# Binding the helical face of a SWIM-type domain

An arginine stands out on this site, with a tryptophan beside it and acidic side chains on either flank. It belongs to a SWIM-type domain-containing protein from the Terrabacteria group, the target of a 68-residue minibinder.

Target sequence: MGLIEIASGDSVWRGMDYYENHKVVSWNKSGDSTYEGVVSGSNGESYKVYIDKLHPRKSICNCAFAEGRRVVCKHMIALYFTSEPEAAKDFLKQAEEWEREEEERVKRHYEDLRKYVKSLSKAELQERLYNALVELEERRNRYW

Starting binder: KLSRREIYRLMYLVARISVLNGLDYDEFYDIFREVRRRQGEPRFSARESPRFQIRRYKAFKEAKRRLQ

All structures and effects described here were computed, and none was measured.

At the start, the binder's second helix lay across that arginine, R14, while its third ran past target W13 to a glutamate-rich stretch around W98. Each candidate was made from the baseline, the best design up to that point.

## The two contact helices

R55→H, compared with the baseline, was predicted to preserve affinity. Binder R55 had only grazed target E99, and the histidine found no steady partner, so there was probably little to lose. The edit was not kept.

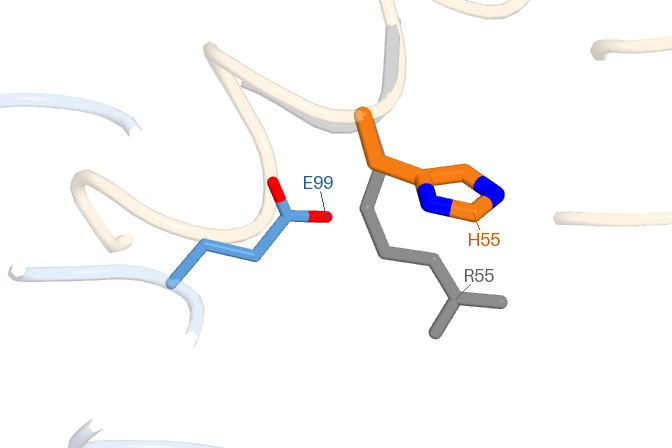
R55→H near target E99, with the old side chain gray, the new one orange and the target blue. Dashes in these pictures mark polar contacts in a single prediction; the text goes by what most predictions agree on, which may be fewer bonds.

Introduced together, D24→F and Y57→F were a large setback for predicted binding and were dropped. Binder D24 had hydrogen-bonded to target S42, while Y57 lay against target W13 and M16 and hydrogen-bonded to E20. Phenylalanine can make neither bond. The variant could not be docked reliably, and either edit may have been responsible.

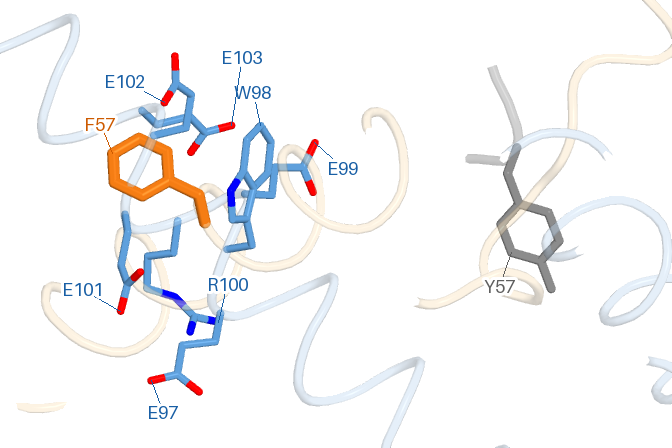
Y57→F, overlaid on the earlier pose, with target residues E97 to E103.

The variant with D26→K and K61→N was probably a far weaker binder than the baseline, which stayed. Binder D26 had formed salt bridges with target R14 and K74 and hydrogen-bonded to Y18, and K61 had paired with target D17 and E20. No dependable pose emerged. A lysine between positive charges is an obvious suspect, but asparagine also gave up the charge facing the acids.

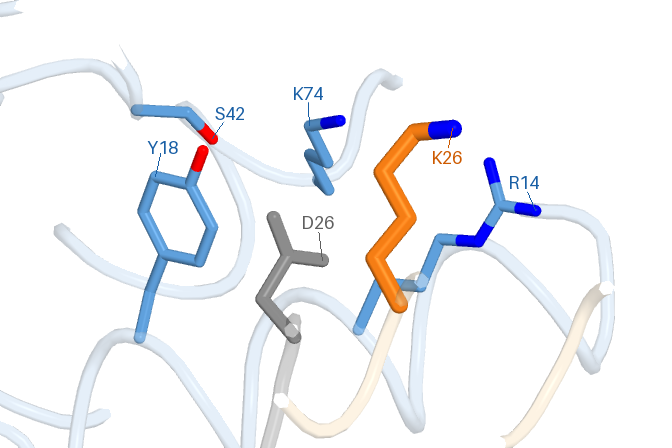
D26→K with target R14, Y18, S42 and K74.

Next to the baseline, the E27→Y variant was modelled to bind about equally well. The glutamate had no consistent partner, and the tyrosine rested against S42 in a target loop. That touch apparently added little, and the edit was set aside.

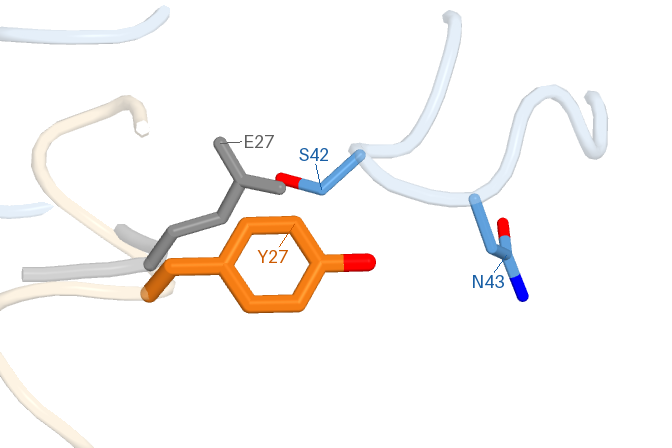
E27→Y beside target S42 and N43.

Q53→Y with K58→R was predicted to leave affinity about where it was, and neither was retained. The tyrosine covered target G9 and W13, as the glutamine had. Arginine kept the lysine's salt bridge to target E99 but not to E96, and binder D30 lost its bridge to R14. Binder E48 also moved away from the like charge of target D10, so gains and losses may have cancelled.

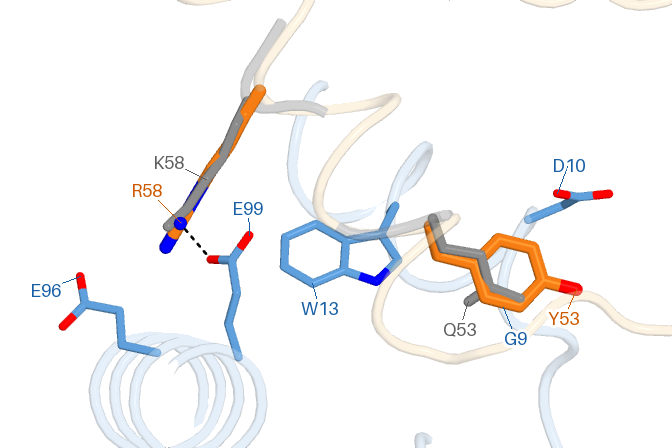
Q53→Y and K58→R with target G9, D10, W13, E96 and E99.

## Around R14 and the S42 loop

Y25→F was an improvement for predicted binding and entered the baseline. Both rings lay against target R14 and D17, and binder E48 no longer sat close to target D10. The tyrosine hydroxyl had made no hydrogen bond to the target, so removing it may have spared the cost of burying an unpaired polar group.

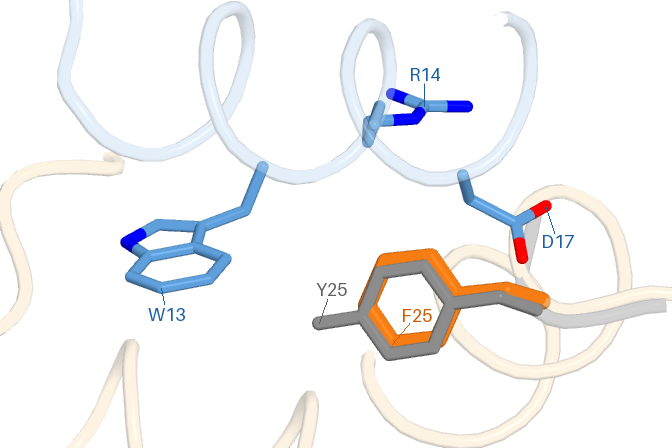
Y25→F with target W13, R14 and D17.

With Y29→K and K64→S, the design was probably a far weaker binder, and both edits were discarded. Binder Y29 had covered target D10 and R14 and hydrogen-bonded to D10, whereas K64 only brushed target N21. The model could not place the variant with confidence. A positive charge beside R14 seems the likelier cause, although the edits were not separated.

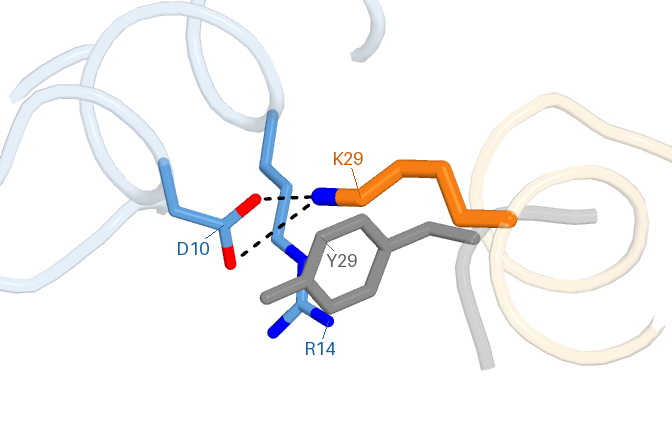
Y29→K with target D10 and R14.

The E27→R variant was computed to bind better than the baseline and replaced it. The glutamate by now touched target S42, and arginine kept that contact while adding a hydrogen bond to N43. Since tyrosine had reached S42 without benefit, the gain plausibly came from the longer reach of a hydrogen-bond donor, or from a charge better suited to an acidic target.

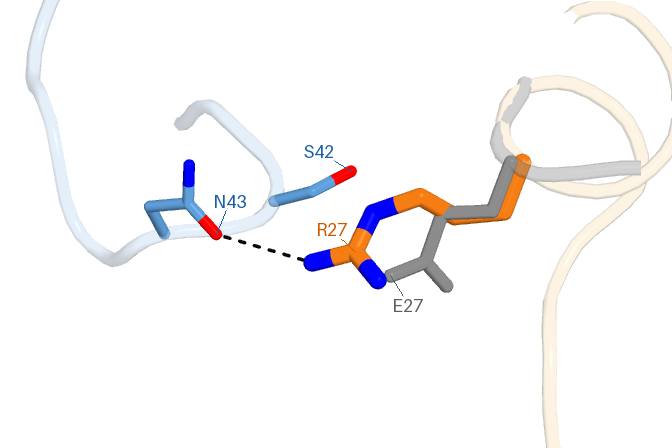
E27→R beside target S42 and N43.

## The acidic patches and W13

R51→L was predicted to preserve affinity and was not carried forward. The arginine had leaned on target W98, while leucine sat against E99 and E102, and binder R55 gained a salt bridge to E103. This looked like an even exchange.

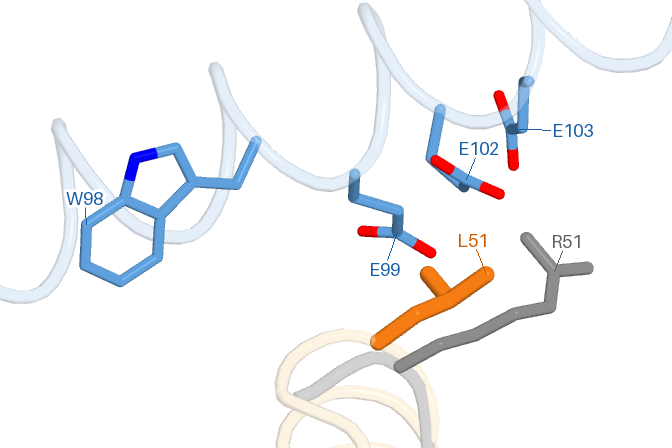
R51→L with target W98, E99, E102 and E103.

Introduced on its own, E48→R was a major setback for modelled binding and was rejected. The glutamate had made only glancing contact with target D10, and a positive charge might have seemed a better match. Yet the variant had no reliable binding position. The contacts did not explain this, though E48 may help support the binder's own fold.

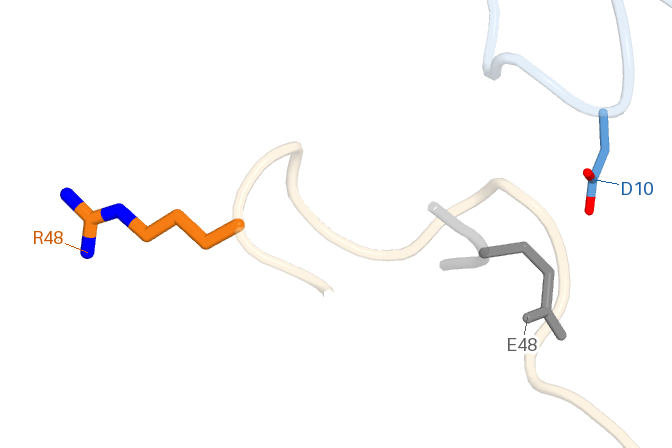
E48→R, overlaid on the earlier pose, with target D10.

The variant carrying K1→W and F25→K was probably a much weaker binder, so the baseline stood. Binder K1 had no stable contact with the target, while F25 lay across target W13, R14 and D17. No trustworthy complex was obtained. Replacing that ring with a charge next to R14 was the likelier problem, but the tryptophan could not be ruled out.

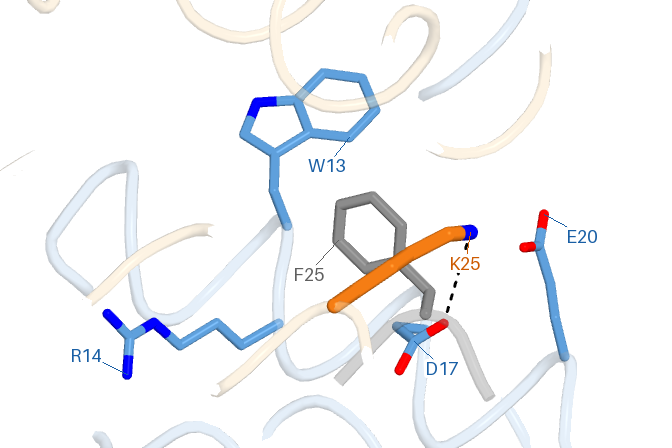
F25→K with target W13, R14, D17 and E20.

The R55→I variant was expected to bind about as well as the baseline and was not adopted. The arginine again only skimmed target E99, and isoleucine made no lasting contact. As with histidine, the position seemed to contribute little.

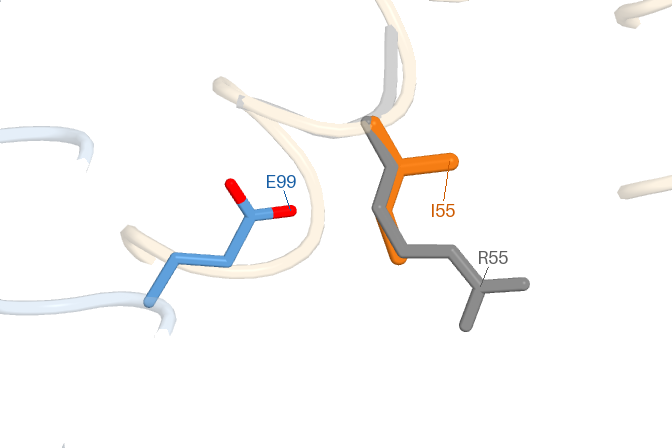
R55→I near target E99.

## From D10 across to W98

Y29→M together with P50→R was predicted to enhance affinity greatly, and the pair became part of the baseline. Methionine still covered target D10 and R14, without the tyrosine's hydrogen bond, and arginine lay against target W98 as proline had. Elsewhere, binder D26 gained a backbone hydrogen bond to R14, R27 hydrogen-bonded to S42, and R47 formed a salt bridge with E102. Binder D24 moved away from both target D17 and K23.

This suggested that the interface had resettled. Flexible methionine may fit more closely, while arginine suits both a helix and acidic surroundings better than proline does. Neither edit was tested alone, so the credit belonged to the pair.

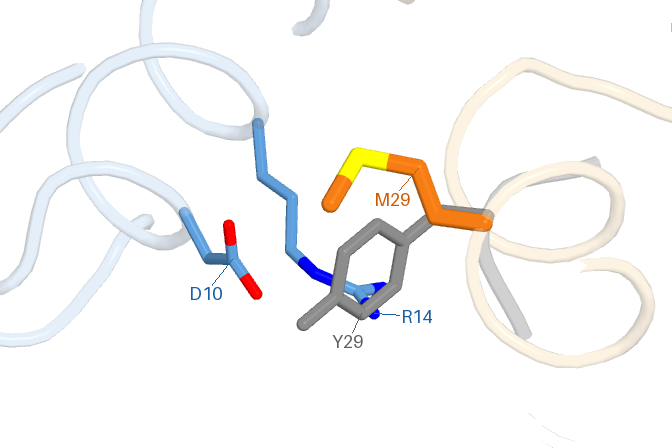
Y29→M with target D10 and R14.

D24→Y was a large setback for predicted binding and was dropped. The aspartate's hydrogen bond to target S42 gave way to a complex that could not be modelled with confidence. This time the edit stood alone, and it echoed the earlier pair containing D24→F. An aromatic ring may be too bulky here, or the aspartate may be needed to cap the start of the second helix.

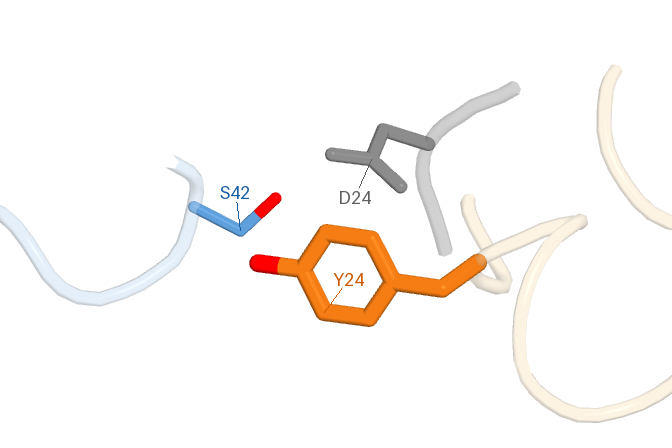
D24→Y, overlaid on the earlier pose, with target S42.

With Q53→L and R55→E, the variant was probably as good a binder as the baseline, which was retained. Leucine extended the glutamine's contact with target G9 to D10 and W13. Binder R55 had by now formed a salt bridge with target E99, and glutamate put a like charge there instead. Binder R56 and K58 also lost their bridges to D10 and E96, respectively. Better packing may have offset poorer charge pairing.

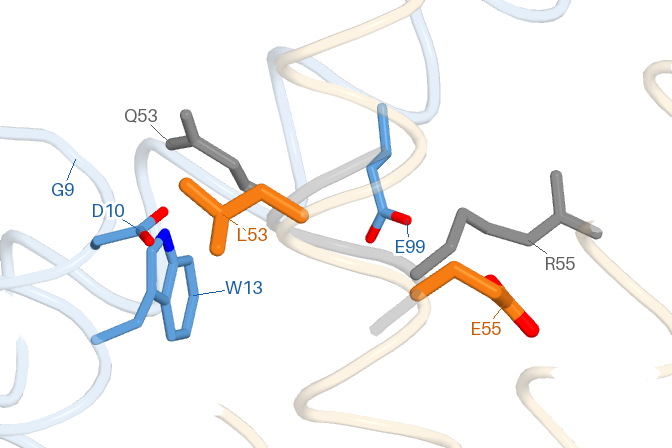
Q53→L and R55→E with target G9, D10, W13 and E99.

The variant with K58→R alone was modelled to bind about equally well and was not kept. As before, arginine held target E99 and let go of E96, while binder R51 picked up a salt bridge to E99. Either positive side chain seemed adequate.

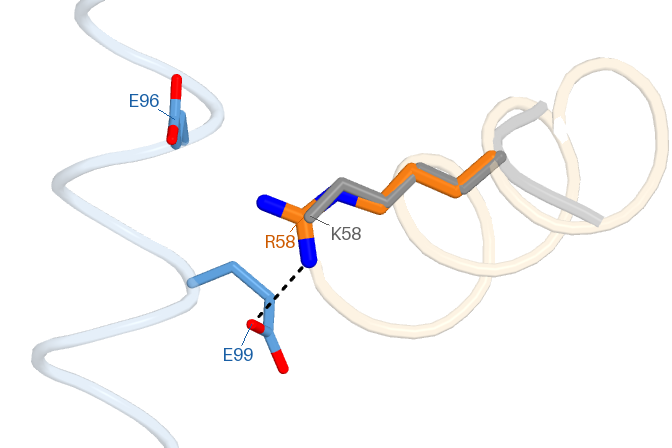
K58→R with target E96 and E99.

## The assembled interface

The best design carried Y25→F, E27→R, Y29→M and P50→R. It was predicted to bind far better than the starting binder, with a confidently modelled interface.

Final binder: KLSRREIYRLMYLVARISVLNGLDFDRFMDIFREVRRRQGEPRFSARESRRFQIRRYKAFKEAKRRLQ

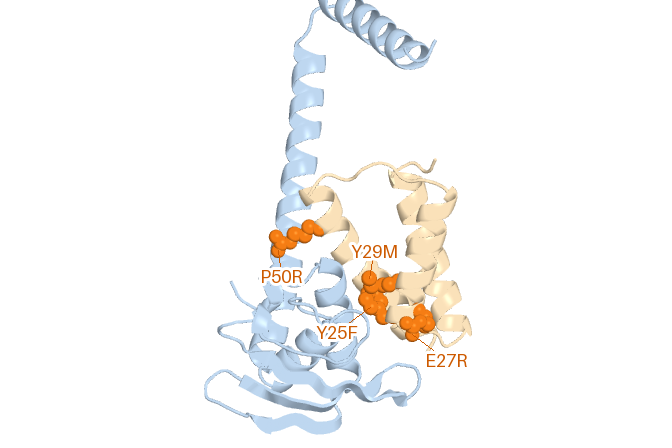
The final complex, with the target pale blue, the binder pale orange and side chains that differ from the start as orange spheres.

## What this target wants

Around target R14, the predictions favored nonpolar cover with acids alongside: phenylalanine at binder position 25, methionine at 29, and aspartates at 26 and 30. At the target's S42 loop, they favored aspartate at binder position 24 and arginine at 27.

On the binder's third helix, the best model placed I54 and Y57 against target W13, and arginines at 47, 50 and 51 against W98, though the case for R50 was tied to M29. Binder R56, K58 and K61 supplied positive charge for target D10, E96 and E99, and E20, respectively. Positions 51, 53, 55 and 58 tolerated the substitutions tried.

The predictions argued most clearly against an aromatic ring at binder position 24 and arginine at 48. Lysine at 25, 26 or 29, close to target R14, also looked best avoided, although each was tested only alongside another edit.